# Designing a nanobody against the anaerobic ribonucleoside-triphosphate reductase-activating protein

Target: MNYDRYYTHDLVNGPGIRVTLFVTGCTHACPGCYNQSTWDRKSGLPFTAQVQQELLAACEGHDGLSLSGGDPLHTANREAILELCKAFKTRYPDKNIWVWTGYLYEEVRELPVFDYVDVVIDGKYEKENPSTLPWRGSGNQRLINTGQPSSVR

Starting nanobody, numbered sequentially along the chain: EVQLAESGGGLVEPGGSLRLSCAASGRTFSSLNMGWGRQAPGKQRELVATIKPSGVAFYVDSVKGRFTISRDNAKNTVYLQMNSLKPEDTAVYYCNARDPLLPSGRGASWGQGTQVTVSS

This is the structural model for those sequences.
């Protein structure tokens, strides 16, 4: 897996102060996407074990981990994202993980990563449909607590 | 806000078992990450276990394999089954609730605690 960048003091991508990782690799090709630099899965830097350790250490004292960029749930990213989420919850069982994805939750909900992810923002970005709700770029996107039984409203 | 009430603590011999319960009041129980912490005399409160609304649980290494956290969303109740108890498990055990949509400092609630004593 490659990544474009990460922030250690992010106030924008989720509640409180978070560490936010922007991975590379996306097949959604959404017009007007904020993260077009991340679409090529060959772009960015290698997400090495050392980078993972640095990112986890930066989470100390913060509210949680946010995963965005291209698509964290792109098939090329899934193994590394699962291992990151496991390591995060092992070290910080009382903190939360938020994920932004262009997939619909129903398409990806059976992935093992959702044992660890607490909140997902799902759906492709739609430039012509701007959102008035927090953390959503367009009005089609949903905020889903992945632990809640079947009621997604 | 959620209010939490623990019960089930007591005195038990080493190797024994106890089951703690935490009754939660509030409409948001089914959306909260629940947990248990403990505080031994003269020590800082430490996390023991957490459980998502889905039932997925996480444990600290010192209790893994001995303690089981569970929840009944219909009864707004969280349990901690403690087996193979050791003297070092002696502490006040606190129930915890966290809302993943809020910053940690404002999204966390703790109960009043229940005493567990493991002694011969």
């Amino acid at each position: 897996m490659n990544y474009d960048r990460y922030y250690t003091h992010d106030l924008v991508n989720g509640p409180g102060i978070r560490v936010t990782l922007f991975v590379t690799g996306c097949t959604h090709a959404c017009p007007g996407c904020y993260n077009q630099s991340t679409w090529d899965r060959k772009s960015g830097l290698p997400f090495t074990a050392q980078v993972q350790q640095e990112l986890l250490a930066a989470c100390e004292g913060h509210d949680g981990l946010s995963l965005s960029g291209g698509d964290p749930l792109h098939t090329a990213n899934r193994e590394a994202i699962l291992e990151l989420c496991k390591a995060f919850k092992t070290r910080y069982p009382d903190k939360n993980i938020w994920v932004w994805t262009g997939y619909l939750y129903e398409e990806v909900r059976e992935l093992p990563v959702f044992d660890y992810v607490d909140v997902v923002i799902d759906g492709k970005y739609e430039k012509e449909n701007p959102s008035t709700l927090p953390w959503r770029g367009s009005g089609n996107q949903r905020l889903i607590n992945t632990g809640q039984p079947s009621s997604v409203r | 806000e959620v209010q939490l009430a623990e019960s089930g603590g007591g005195l038990v011999e080493p190797g024994g078992s106890l089951r703690l319960s935490c009754a939660a009041s509030g409409r948001t129980f089914s959306s909260l990450n629940m947990g248990w912490g403990r505080q031994a005399p003269g020590k800082q409160r430490e996390l023991v276990a957490t459980i998502k609304p889905s039932g997925v649980a996480f444990y600290v290494d010192s209790v893994k394999g001995r303690f089981t956290i569970s929840r009944d969303n219909a009864k707004n109740t969280v349990y901690l089954q403690m087996n193979s108890l050791k003297p070092e498990d002696t502490a006040v055990y606190y129930c915890n609730a966290r809302d993943p949509l809020l910053p940690s400092g404002r999204g966390a609630s703790w109960g009043q605690g229940t005493q567990v004593t493991v002694s011969s």

All structures and binding effects here are computed, and none has been tested experimentally.

## Across the CDR loops

What does L102Q do? Leu102, in the binder's CDR3, only grazes the target's Pro15.

Prediction: Binding is reduced. Glutamine brushes the target's Pro15 and Asn96, and binder Ser54 now packs on target Gly147. These contacts do not explain the drop.

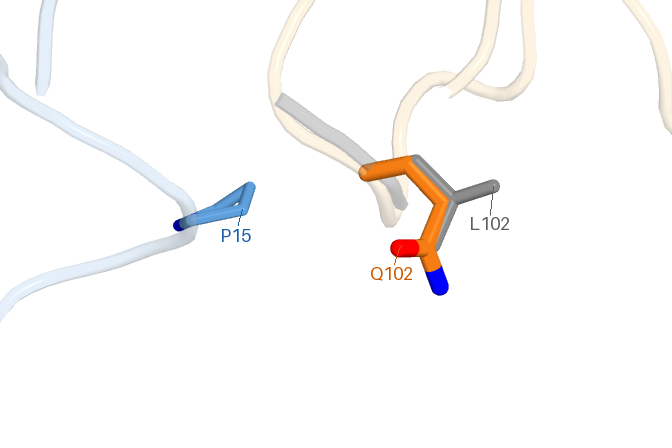
L102Q near Pro15, with the old side chain gray, the new one orange and target residues blue, as in all close-ups. Only one of the repeated predictions is pictured each time, with dashes for its possible hydrogen bonds; some don't hold up in repeat predictions, and the text doesn't count them.

How does P53N/P100V fare? In CDR2, Pro53 lightly touches the target's Gly147. In CDR3, Pro100 packs on the target's Asn96 and Val119 and makes a backbone hydrogen bond to its Trp98.

Prediction: Binding is greatly reduced, and no reliable complex emerges. Proline restricts the backbone, so these loops may have lost useful rigidity, though neither mutation can be singled out.

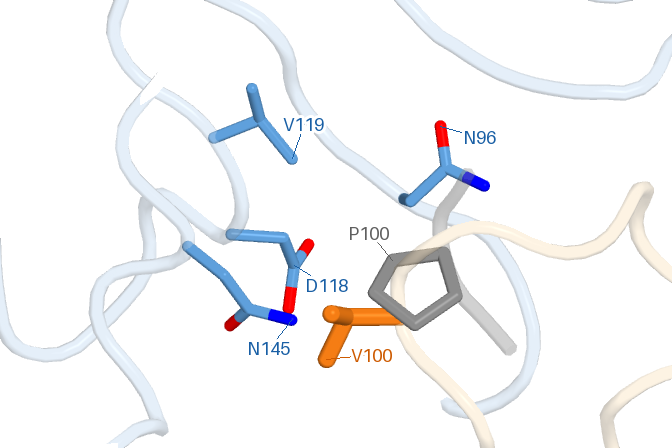
P100V beside the target's Asn96, Asp118, Val119 and Asn145.

What about S31G/S54D? CDR1's Ser31 packs on the target's Gln148 and bonds to its Asn145 through the backbone, while CDR2's Ser54 skims its Gly147.

Prediction: Binding is improved, and this variant becomes the baseline. Gly31 keeps the Asn145 bond but gives up the packing. Asp54 packs on Gly147 and forms a backbone-to-backbone hydrogen bond with it. A closer fit to this target loop may be the reason, but the credit belongs to the pair.

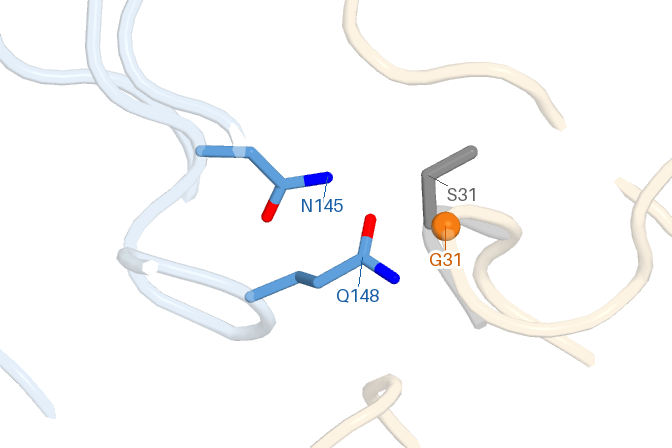
S31G beside the target's Asn145 and Gln148.

What follows from L101S? CDR3's Leu101 rests against the target's Trp98, Val119, Leu143 and Arg153.

Prediction: The mutation is very harmful, leaving no dependable pose. A small, polar serine probably cannot cover this largely hydrophobic patch.

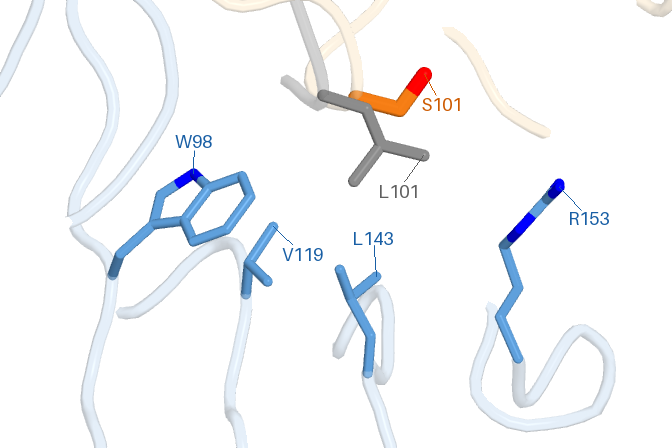
L101S overlaid on the baseline pose, with the target's Trp98, Val119, Leu143 and Arg153.

How does G31T compare? The binder's Gly31 makes a backbone hydrogen bond to the target's Asn145.

Prediction: Binding is reduced. The bond survives, so the contacts offer no explanation. Branched threonine may restrict a backbone that benefits from glycine's freedom.

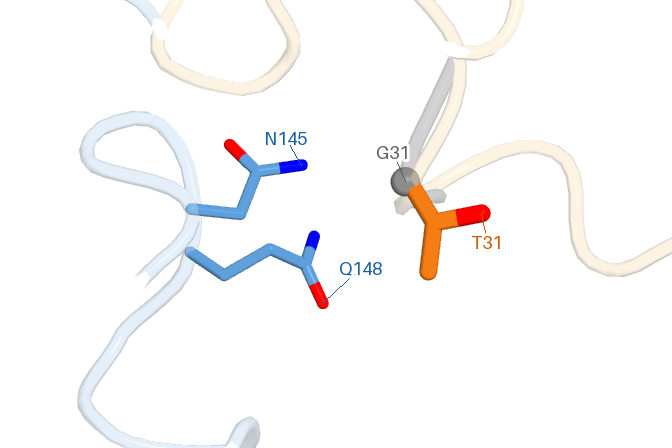
G31T beside the target's Asn145 and Gln148.

What happens with F58D? Phe58, in CDR2, packs against the target's Lys89 and Tyr116.

Prediction: Binding is sharply reduced, with no trustworthy placement of the nanobody. Although aspartate could in principle pair with lysine, this site likely needs nonpolar contact with the lysine's carbon chain and the tyrosine ring.

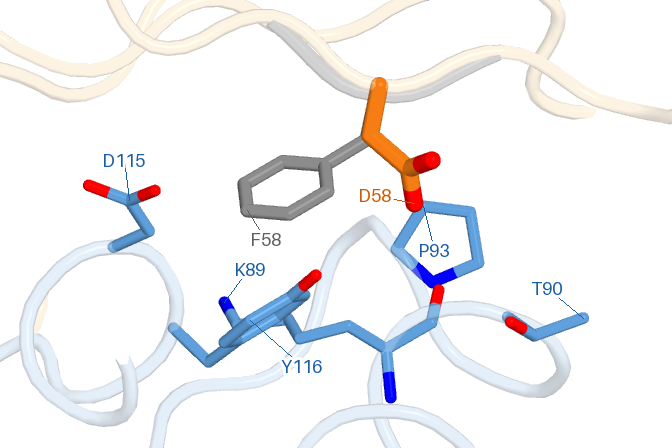
F58D overlaid on the baseline pose, with the target's Lys89, Thr90, Pro93, Asp115 and Tyr116.

## CDR3 at the target's Pro15 and Asp63

What is the effect of S104K? The binder's Ser104 hydrogen-bonds to the target's Asp63 through both backbone and side chain.

Prediction: The change is very harmful, and the docking becomes uncertain. A compact hydroxyl may fit where a long lysine cannot, even with an opposite charge nearby.

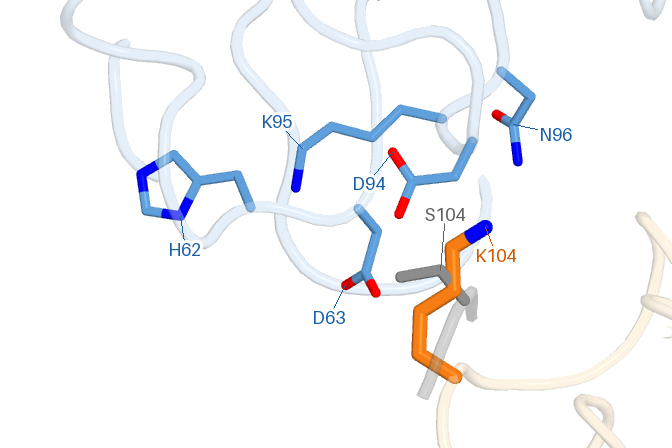
S104K overlaid on the baseline pose, with the target's His62, Asp63, Asp94, Lys95 and Asn96.

And P103R, one position earlier? The binder's Pro103 lies against the target's Pro15 and Gly16.

Prediction: Binding is greatly reduced. Arginine keeps both contacts, but three others disappear: binder Ser30 to target Gln148, binder Lys52 to the target's Asp115 backbone, and binder Leu101 to target Trp98. Proline may hold CDR3 in a shape that seats the whole nanobody.

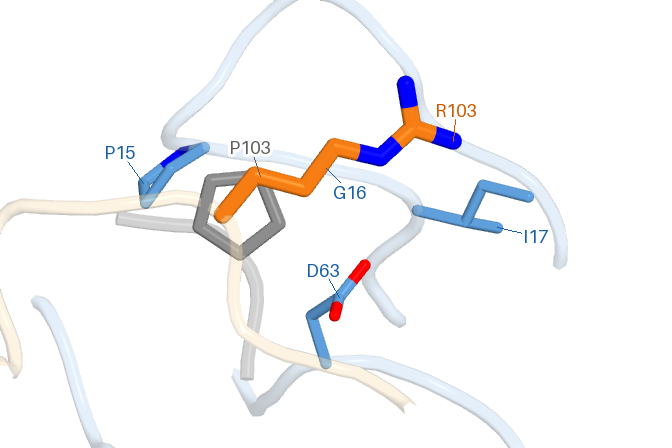
P103R beside the target's Pro15, Gly16, Ile17 and Asp63.

## The loop around the target's Gly147

What does S30G do? CDR1's Ser30 forms a hydrogen bond with the target's Gln148.

Prediction: Binding is essentially unchanged, and the baseline stays. Glycine makes only faint contact with Gln148, suggesting that the bond adds little. Water can often replace such polar partners.

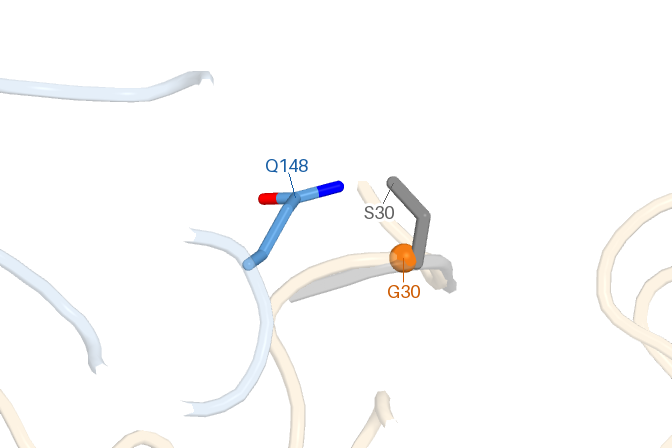
S30G beside the target's Gln148.

How does P53T/P100V turn out? In this baseline, binder Pro53 packs on the target's Gly147, and binder Pro100 makes a backbone bond to the target's Trp98.

Prediction: Together the mutations are very harmful. Thr53 retains the packing and adds hydrogen bonds to the target's Asn145 and Gly147 backbone. Val100 keeps its bond and packs on the target's Asn96, Asp118 and Val119, while binder Thr50 gains contact with target Asp94.

However, binder Lys52, Asp54 and Leu101 lose links to the target's Asp115, Gly147 and Val119, respectively. New contacts may not repay a disturbed loop shape. Both double proline variants contain P100V, but its individual effect remains unknown.

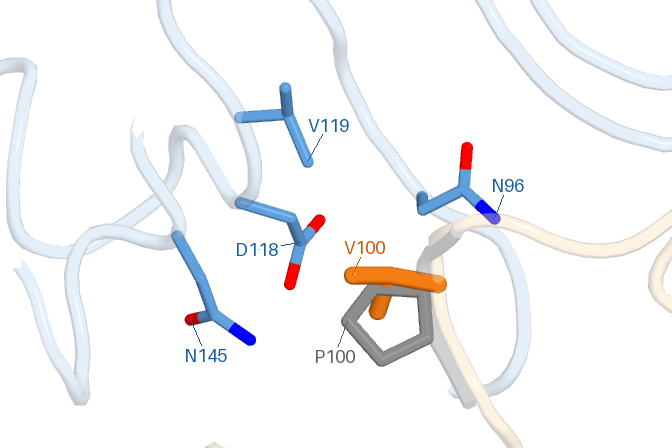
P100V, from P53T/P100V, with the target's Asn96, Asp118, Val119 and Asn145.

## CDR2 at the target's Lys89 and Tyr116

What comes of F58Y? It adds a hydroxyl to the binder's Phe58, which packs on the target's Lys89 and Tyr116.

Prediction: Binding is reduced. Tyrosine still meets Tyr116 and bonds to the target's Asp115 backbone, but binder Lys52 loses its own bond there. The packing on Lys89 also goes, which may be the more important loss.

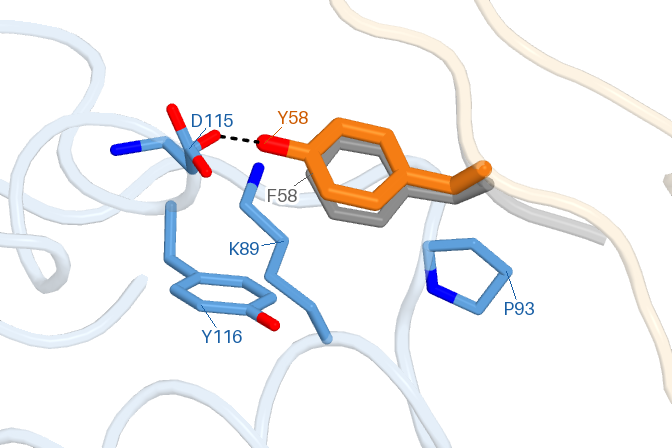
F58Y beside the target's Lys89, Pro93, Asp115 and Tyr116.

What about F58L? Here an aliphatic side chain replaces the same binder ring against the target's Lys89 and Tyr116.

Prediction: The mutation is helpful and is carried forward. Leucine keeps both contacts. In CDR3, Leu102 gains a backbone bond to the target's Asn96, and Pro103 and Ser104 pack on its Asp63. The smaller side chain may let the nanobody settle more snugly, outweighing the loss of binder Lys52's bond to target Asp115 and binder Arg98's salt bridge to target Asp94.

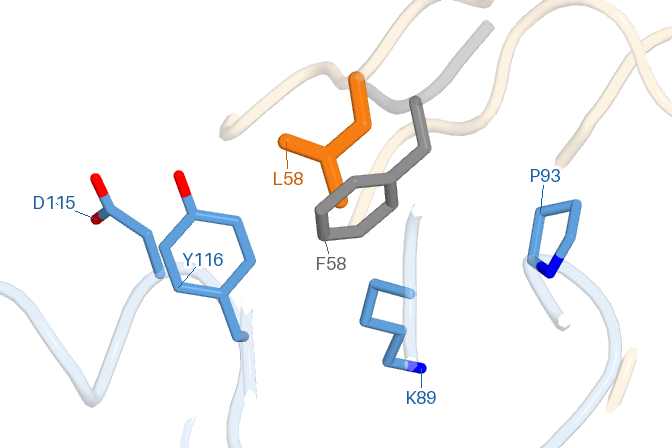
F58L beside the target's Lys89, Pro93, Asp115 and Tyr116.

How does K52M/V56N fare? CDR2's Lys52 hydrogen-bonds to the target's Thr146 and the backbones of its Phe114 and Val117. Nearby, binder Val56 packs on target Asp115.

Prediction: Binding is severely reduced, and no convincing complex forms. Methionine cannot donate lysine's hydrogen bonds, a plausible cause, though the more polar Asn56 could also contribute.

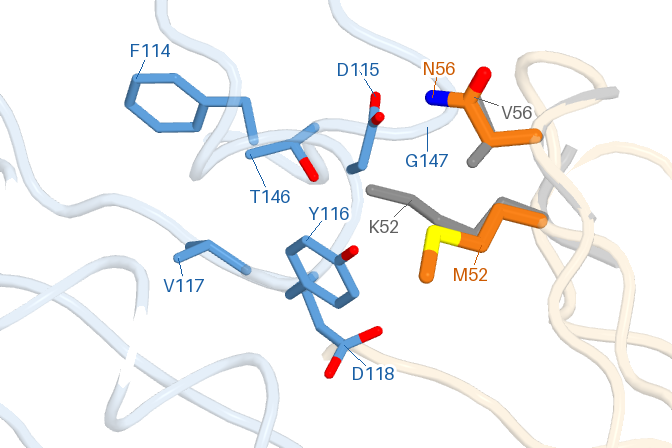
K52M/V56N overlaid on the baseline pose, with the target's Phe114, Asp115, Val117 and Thr146.

## The target's strands and neighboring sites

What does L101F do? In the current baseline, binder Leu101 packs on the target's Trp98 and Val119.

Prediction: Binding is improved, making this the new baseline. Phenylalanine keeps both partners and also reaches the target's Leu143, Ile144, Asn145 and Arg153. Its broad ring probably covers the patch more completely.

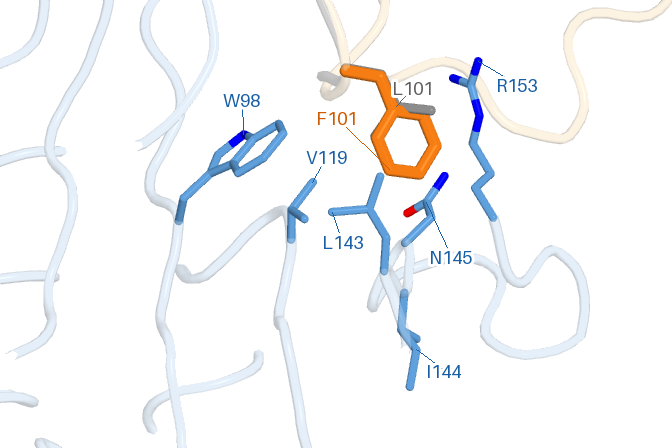
L101F among the target's Trp98, Val119, Leu143, Ile144, Asn145 and Arg153.

With Phe101 in place, what is the effect of L58F? Binder Leu58 packs on the target's Lys89 and Tyr116.

Prediction: Restoring the ring is harmful. It touches Tyr116 but misses Lys89, supporting the idea that leucine fits this site better in either background.

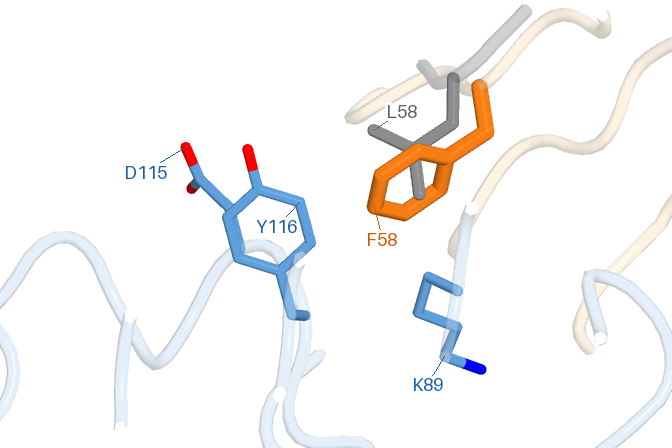
L58F beside the target's Lys89, Asp115 and Tyr116.

What happens with K52L/D54I? Binder Lys52 bonds to the target's Phe114, Val117 and Thr146, while binder Asp54 packs on and bonds to its Gly147.

Prediction: Binding is greatly reduced, with no reliable pose. Two hydrophobic side chains likely suit this polar surface poorly. The result again points toward Lys52, although it is never mutated alone.

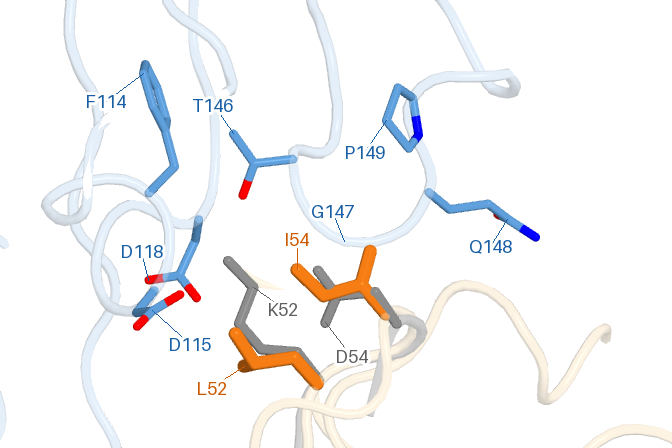
K52L/D54I overlaid on the baseline pose, with the target's Phe114, Asp115, Asp118, Thr146 and Gly147.

How does F101I compare? The binder's Phe101 spans the target's Trp98, Val119, Leu143, Ile144, Asn145 and Arg153.

Prediction: The swap is very harmful. Isoleucine retains only Leu143. Hydrophobicity alone seems insufficient, since a side chain that branches close to the backbone may lack the necessary reach.

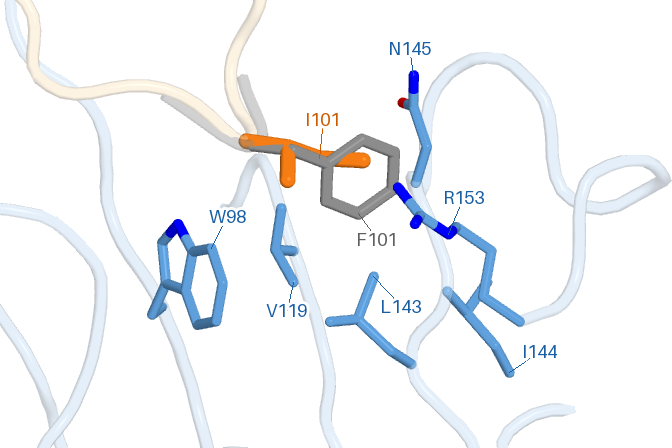
F101I among the target's Trp98, Val119, Leu143, Ile144, Asn145 and Arg153.

## What this target wants

The best design carries S31G/S54D/F58L/L101F. Its interface is modeled with confidence, and its predicted binding is greatly improved over the start.

Final nanobody: EVQLAESGGGLVEPGGSLRLSCAASGRTFSGLNMGWGRQAPGKQRELVATIKPDGVALYVDSVKGRFTISRDNAKNTVYLQMNSLKPEDTAVYYCNARDPFLPSGRGASWGQGTQVTVSS

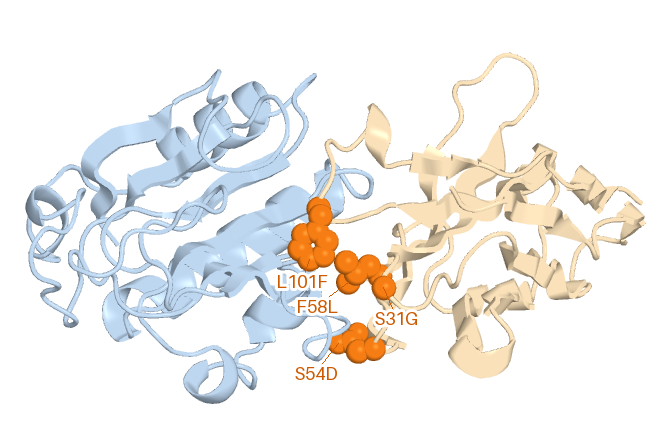
The final complex, with the target pale blue, the binder pale orange and side chains that differ from the start as orange spheres.

The predictions favor two differently shaped hydrophobic residues on the binder. Position 101 prefers a broad phenylalanine across the target's Trp98, Val119 and Leu143, with leucine behind it and serine or isoleucine poorly tolerated. Position 58 prefers leucine against the target's Lys89 and Tyr116, ahead of either aromatic tested and far ahead of aspartate.

Around these, the models favor a small hydrogen-bonding Ser104 at the target's Asp63, a rigid Pro103, and Gly31 with Asp54 along the target's Asn145–Gly147 stretch. Binder Leu102 does better than glutamine, while Ser30 appears dispensable. Binder Lys52, with its bonds to the target backbone, also looks worth keeping, as do Pro53 and Pro100, though that evidence comes only from paired mutations.

The changes to avoid, by these predictions, are long charged side chains at binder positions 103 and 104, threonine at 31, and new hydrogen bonds gained at the expense of packing or loop shape.